# Recognition of a PIN domain nuclease by a nanobody

The starting design is a nanobody (VHH) that sits against helices and adjoining loops of a PIN domain nuclease from an Armatimonadota bacterium. All structures and effects described here are computed, and none has been confirmed by experiment.

Target sequence: MPVILLDTSVLVRERDTGDPYHSLTISCVRRLWQSQCSVCITTQSLIEYWSVATRPAEARGGLGLSPQTAIGDIEHFLNIHEFLEEPPGILQQWLSLVHRHQVRGKQVWDARLVAVMELLGIRHLLTFNKGDFLRYPSIFAWTPLETEEVLETIT

Starting design: QVQLVETGGGLVQAGGSLRLSCVASGGTFSPTRVGWFRQAPGKERDFVAGIVLSIDFTYYQDSVKGRFTISRDNAKNTVYLQMNSLKPEDTAVYYCKARLRDRSNLFVQGEVWGRGTLVTVSS

Co-folded model of the target and the binder:
């Protein structure tokens, strides 16, 4: 069974019905379920979702939601997606990645997600920011626009 | 702690119908996703149909789409599989599987299988 990890960019569009990519995102996730893929989230996906969801709407793509509403969103994601616990060894794996790829600034969070994926043996990342992951050959990042192409290769 | 019990299996002629039931009981866990699977003699256990309970989204293996319908009755803690236009190829032991989440700790999850119910479709 193929395992597909969702990052925060996907969760935001899954939640935000006004986003121009909302319908595409919903269709992608449902298509993955229909194809017997395991659609997964992690602690980091949820933490970063909370940050975006509670950010003021006028600030860098925030949703302007209250913490009480954000709790409900976390519960929703946990009810529909498979939650993967973070494995031991993240610090060491992440340090190796950031040193090898000379990762700086906010990019450390993407490297951390890759470290978790490497430790869990997960190759596939569904994201709207696939360019941020091109430097990491251990994973394959793709967008919901690529769903059918990817399914042809993994099914 | 949570137990799933399948009922409704039996012998039916090709073209006939059966309705399987999966009843969840016990424990502090709540189902979040329920699936039906089947295992024919000498074969691997295969997916048949699933439902994501919080959004009522149903999905089916291609070979049963249009013939089988998964549904639920929350009042009875029951998920059904209505099987119409049955074929000899549908002969198998049918299992329900539930993904569970603890009501008191959202991060505790698990899976449970039922014991299975035999469906035999004669030609």

Residues are numbered sequentially along each chain, not by an antibody scheme.

The binder's CDR2 gathers around target W33 through V52, I55, F57 and Y59, which between them also reach target R30, Q34 and I80. In CDR1, T32 rests on target N79, while R33 lies against target W33 and hydrogen-bonds to the backbone of I80. Framework F47 meets target Q36. In CDR3, L106 contacts target E75, R101 and F107 contact L78, and R101 and Q109 bond to the backbone of L78 and F83, respectively.

Each candidate is made from, and compared with, the best design so far, called the reference.

## 1. Q109F

Per the model, Q109F probably impairs recognition of the target. The CDR3 glutamine hydrogen-bonds to the backbone of target F83, whereas phenylalanine rests against target L78. A ring with no polar group cannot make that bond, and the new nonpolar contact apparently does not compensate. The starting design remains the reference.

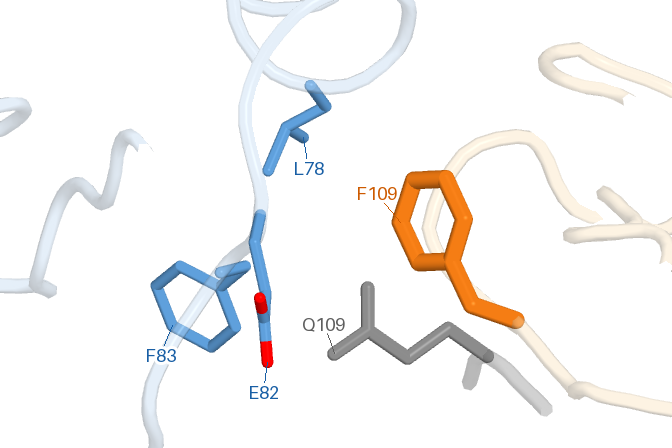
Q109F near target L78, E82 and F83, with the old side chain in gray, the new one in orange and target residues in blue. Each close-up shows one of several predicted models, with close polar atoms joined by dashes; the discussion ignores those that don't recur across predictions.

## 2. T32I and V108K

Bearing T32I and V108K, the binder is predicted to bind the target more strongly. In CDR1, isoleucine keeps threonine's contact with target N79 while offering more nonpolar surface. Neither valine nor lysine at CDR3 position 108 engages the target steadily, but binder R99 gains a salt bridge to target E82. The benefit cannot be assigned to either change alone, and both enter the reference.

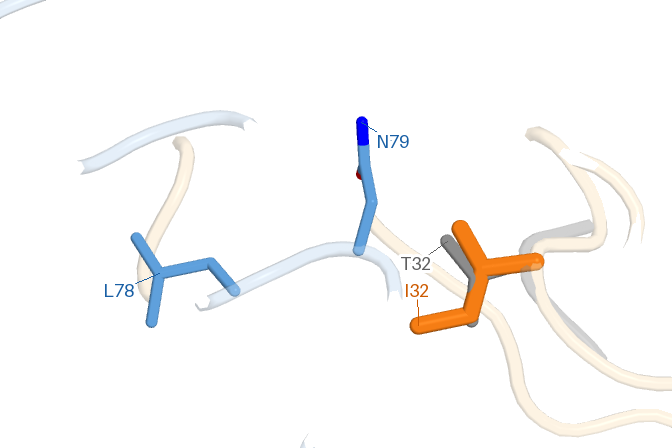
T32I beside target L78 and N79.

## 3. I55E

The computed outcome of I55E is a loss of binding. Glutamate in CDR2 still lies against target W33 and also reaches I80, while binder Q109 gains a bond to the backbone of target L78. The cost of placing a charge among nonpolar side chains plausibly outweighs these additions. I55 stays.

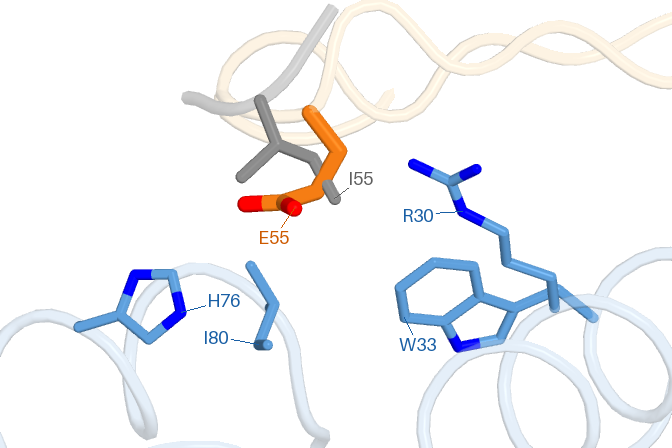
I55E among target R30, W33, H76 and I80.

## 4. R33S and S54T

The model suggests that R33S with S54T weakens recognition. Serine at binder position 33 gives up arginine's contact with target W33 and its bond to the I80 backbone, and the salt bridge from binder R99 to target E82 disappears. In CDR2, where S54 only grazes target N79 and I80, threonine rests on N79 and bonds to its backbone. Binder R101 also settles against N79. Losing the long arginine is a likely cause, though not isolated, and neither change is kept.

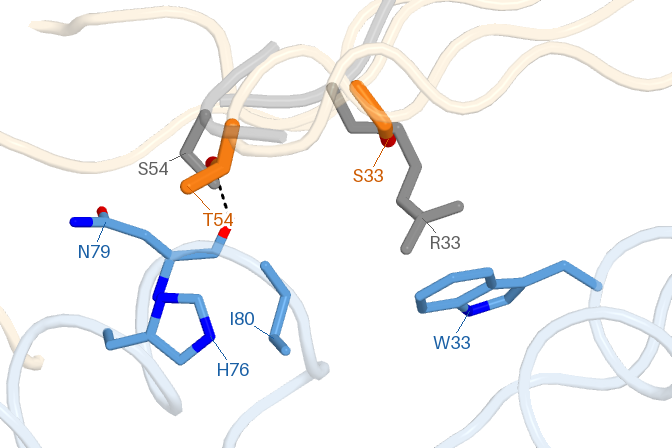
S54T and R33S with target W33, H76, N79 and I80.

## 5. R101N and Q109I

With R101N and Q109I in CDR3, the binder is expected to bind much less strongly. Asparagine preserves the hydrogen bond that R101 makes to target N79 in the reference, and isoleucine, like glutamine, only brushes target L78 and F83. Binder R33 leaves target W33 and gains a salt bridge to E82. These shifts hardly explain so large a loss, although removing a positive charge near an acidic surface may contribute. The reference stands.

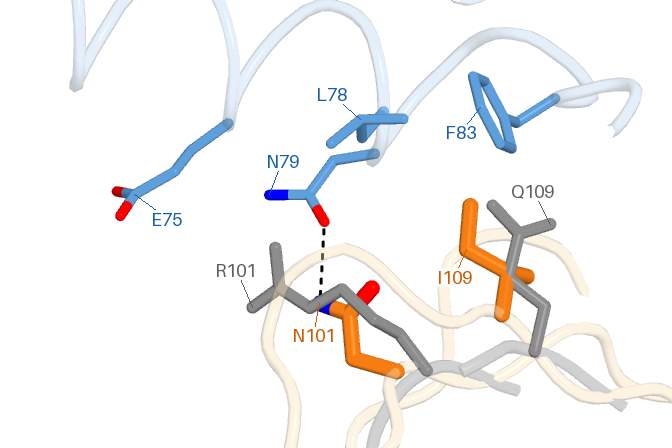
R101N and Q109I near target E75, L78, N79 and F83.

## 6. Y59D and R101F

The predicted outcome of Y59D with R101F is a large loss of binding. In the reference, Y59 lies against target W33 and Q34, and R101 bonds to target N79. The candidate cannot be placed reliably, so its contacts are unknown. Aspartate lacks the ring and phenylalanine the hydrogen-bond donor, so either could be responsible. Both are discarded.

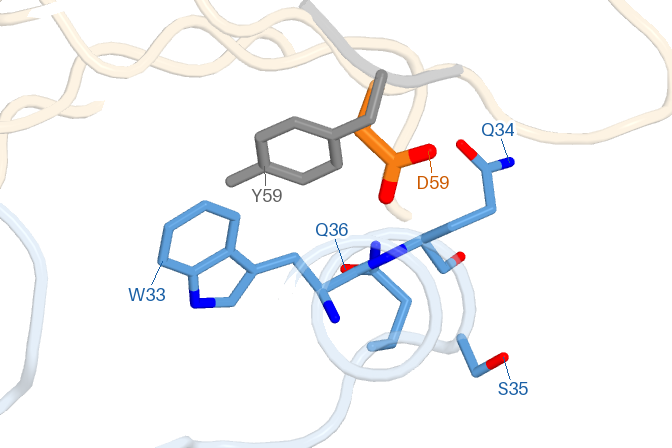
Y59D, laid onto the earlier design's pose, near target W33, Q34, S35 and Q36.

## 7. S54V and Y59F

Per the model, S54V with Y59F probably leaves recognition intact. Valine makes fuller contact with target N79 than serine does, and phenylalanine covers target W33 and Q34 as tyrosine does. The ring at position 59 thus seems to matter more than its hydroxyl, unless the two changes offset each other. The reference is unchanged.

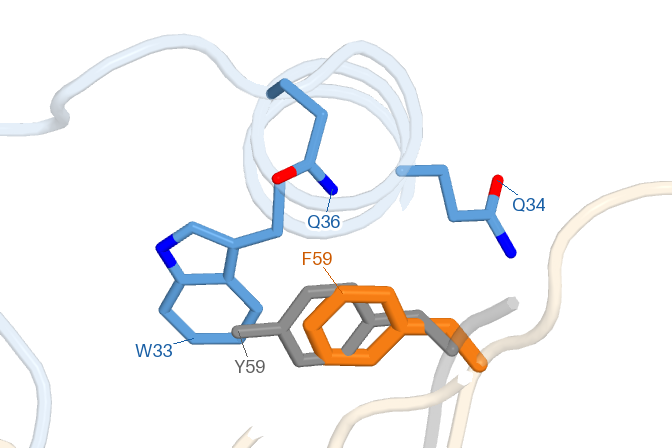
Y59F beside target W33, Q34 and Q36.

## 8. I55P and L106I

Bearing I55P and L106I, the binder is predicted to bind far more weakly. The reference has I55 on target W33 and L106 on target E75, but the candidate has no dependable placement to compare. Proline may distort CDR2, or isoleucine's branch near the backbone may disturb CDR3. Neither is carried forward.

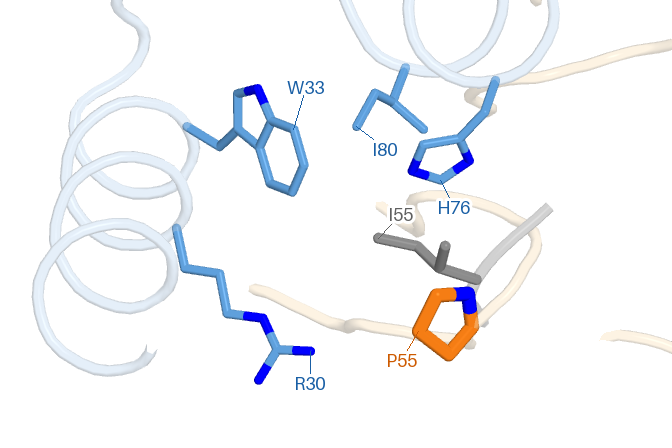
I55P near target R30, W33, H76 and I80.

## 9. R99K and Q109V

The modelled outcome of R99K with Q109V is a loss of binding. Lysine keeps the CDR3 salt bridge to target E82 but lacks arginine's close packing against that residue. Valine loses even glutamine's light contact with target L78 and F83, and binder E111 now lies near target E82, a pairing of like charges. Looser packing and repulsion may both contribute, and the reference holds.

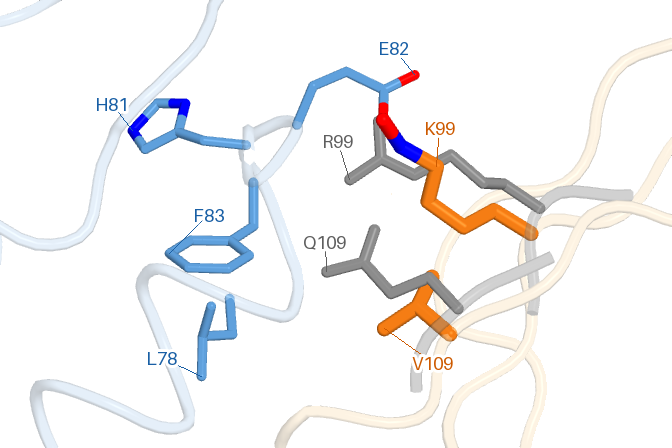
R99K and Q109V near target L78, H81, E82 and F83.

## 10. V52I

According to the model, V52I probably leaves recognition as it is. Isoleucine touches target W33 and I80 just as valine does. Binder F57 gains contact with target Q34, while binder R33 loses contact with W33. The extra methyl group seems to redistribute packing without improving it, so V52 stays.

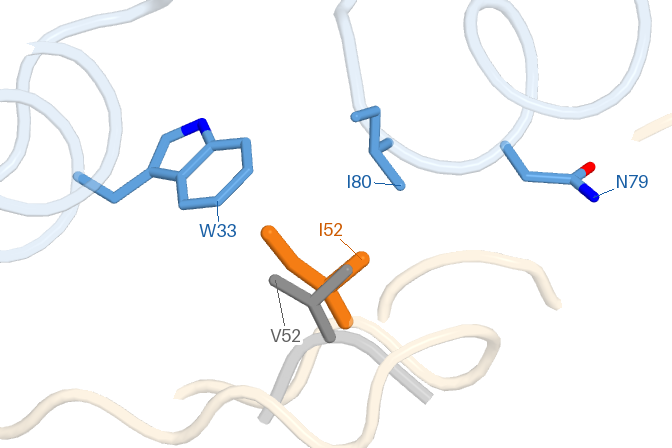
V52I beside target W33, N79 and I80.

## 11. S30K and L106P

Carrying S30K and L106P, the binder is expected to bind more strongly. In CDR1, S30 has no lasting target contact, whereas lysine just reaches target E75 and N79. In CDR3, proline trades leucine's contact with target E75 for a light touch on L78. Binder Q109 now bonds to the L78 backbone and rests on target E82, although binder E111 also approaches that like charge.

Proline may set the loop favorably, and lysine may complement E75, but their effects are not separated. Both join the reference.

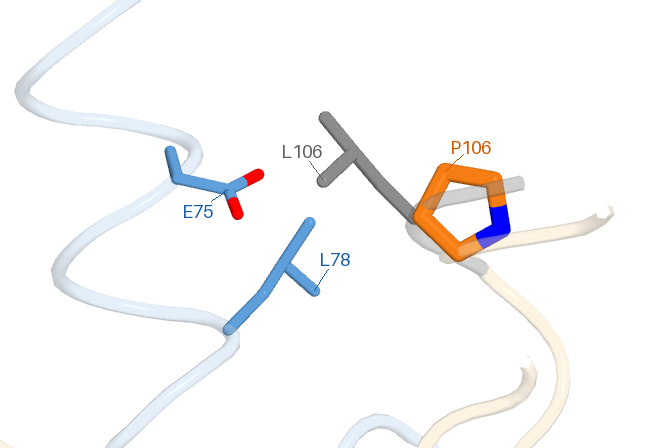
L106P near target E75 and L78.

## 12. I32L and I55F

The computed outcome of I32L with I55F is a large loss of binding. The reference isoleucines contact target N79 and W33, respectively, and once they are replaced the model finds no trustworthy binding arrangement. Both replacements are nonpolar, which suggests that shape or size matters at one position at least. The isoleucines stay.

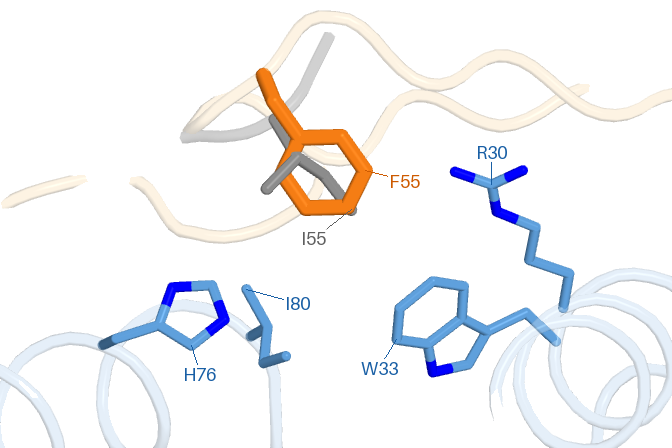
I55F among target R30, W33, H76 and I80.

## 13. V52I

Per the model, V52I probably impairs recognition in the present reference. Position 52 again keeps target W33 and I80, and binder F57 again gains target Q34. This time, binder Q109 loses its bond to the target L78 backbone and its contact with E82. A change that was neutral earlier may cost more once there are additional CDR3 contacts to disturb. Valine is retained.

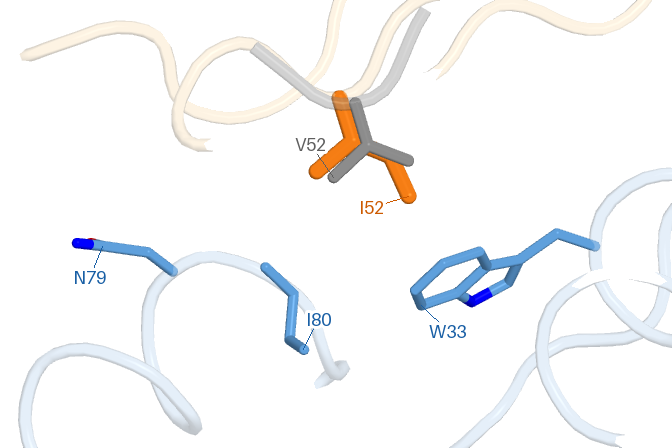
V52I with target W33, N79 and I80.

## 14. S54T and P106N

With S54T and P106N, the binder is predicted to bind much less strongly. Threonine sits more fully on target N79 than serine does, and asparagine replaces proline's light touch on target L78 with packing and a hydrogen bond to E75. Binder Q109, however, loses its hold on target L78 and E82, while binder E111 moves away from E82. This fits a role for proline in positioning CDR3, though threonine may share the responsibility. Neither change is kept.

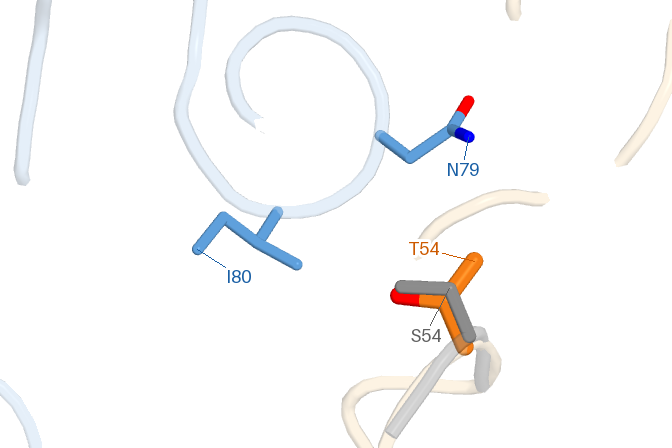
S54T beside target N79 and I80.

## 15. S54A

The predicted outcome of S54A is a gain in binding. Where serine only skims target N79 and I80, alanine settles against N79, and binder Q109 gains a hydrogen bond to the backbone of target H81. Threonine and valine also reach N79 in earlier paired changes without a net gain, so contact alone may not suffice. A small side chain with no hydroxyl to bury may simply fit best. A54 enters the reference.

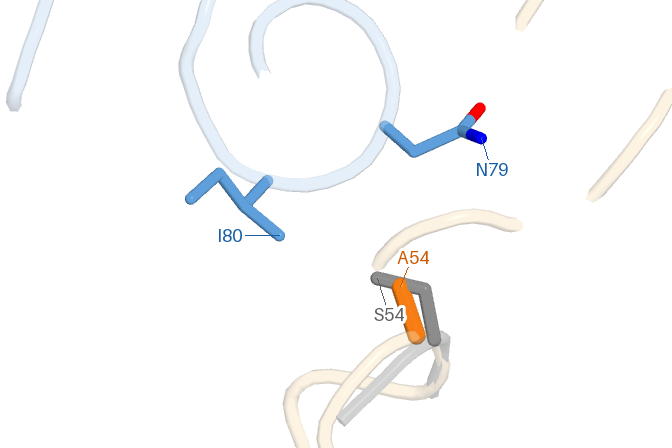
S54A beside target N79 and I80.

## 16. K108R

The model indicates that K108R probably leaves recognition intact. Both side chains are long and positive, and both make only glancing contact with target E85. This peripheral CDR3 position seems not to distinguish them, and lysine stays.

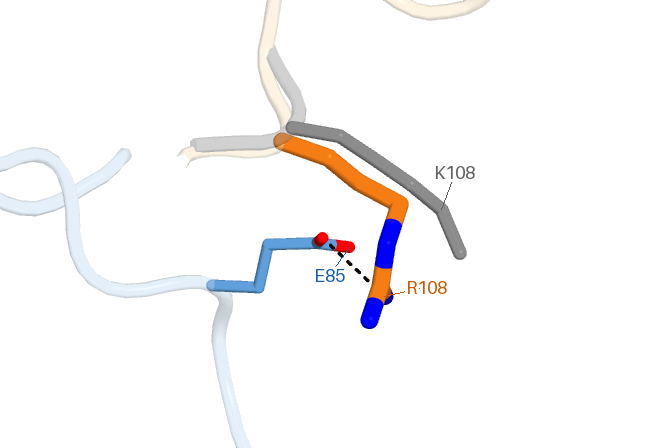
K108R near target E85.

## 17. F57E

Bearing F57E, the binder is expected to bind far less strongly. The CDR2 phenylalanine spans target R30, W33 and Q34, whereas glutamate makes only a salt bridge to R30. Binder F37 and D62 gain contacts with target Q36 and Q34, respectively, but binder I55 leaves target W33, and binder R33 loses its bond to the target I80 backbone. An ion pair appears a poor substitute for a ring that supports the surrounding packing. F57 is retained.

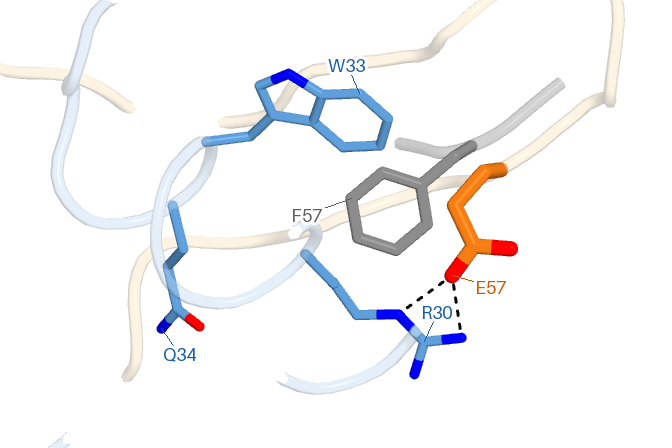
F57E near target R30, W33 and Q34.

## 18. V52I and R101F

The modelled outcome of V52I with R101F is a large loss of binding. In the reference, R101 forms a salt bridge to target E75, lies against L78 and bonds to N79. Phenylalanine merely grazes N79. Isoleucine keeps target W33 and I80, and binder I55 gains I80, but binder R33, Y59 and R99 lose packing against target W33, Q34 and E82, respectively. Removing the arginine is probably costly, although V52I may add to the damage. The reference stands.

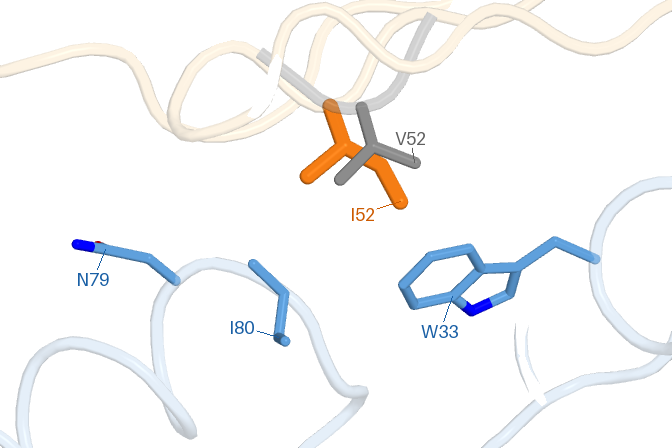
V52I near target W33, N79 and I80.

## The final design

The best design is candidate 15, which carries S30K, T32I, S54A, L106P and V108K. Its interface is modelled with confidence, and it is predicted to bind far more strongly than the starting design.

Final design: QVQLVETGGGLVQAGGSLRLSCVASGGTFKPIRVGWFRQAPGKERDFVAGIVLAIDFTYYQDSVKGRFTISRDNAKNTVYLQMNSLKPEDTAVYYCKARLRDRSNPFKQGEVWGRGTLVTVSS

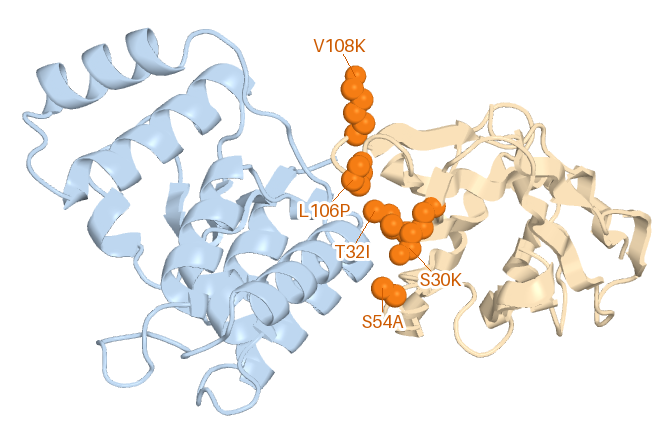
The final complex, with the target in pale blue, the binder in pale orange and side chains that differ from the start as orange spheres.

## What the target wants from a binder

Around target W33, Q34 and I80, the predictions favor a closely fitted, largely nonpolar surface: binder V52 and I55, aromatic rings at 57 and 59, and R33 reaching the target backbone. Beside target N79, they favor a small alanine at binder position 54, with isoleucine at 32.

Along target E75 to F83, they favor long side chains that combine packing with polar bonds. Binder R99 pairs with E82, R101 engages E75, L78 and N79, and Q109 bonds to the backbone of L78, H81 and F83, while F107 covers L78 and F83. Binder P106, K30 and K108 belong to the favored design, but like I32 they earn their place only as members of pairs.

The predictions argue against acidic residues in the cluster around target W33, extra bulk at binder position 52, and a nonpolar residue at 109. Every candidate that replaces binder R33, R99 or R101 also fares worse, though always with a second change present. A new hydrogen bond or salt bridge is not expected to help if it costs the established contacts around it.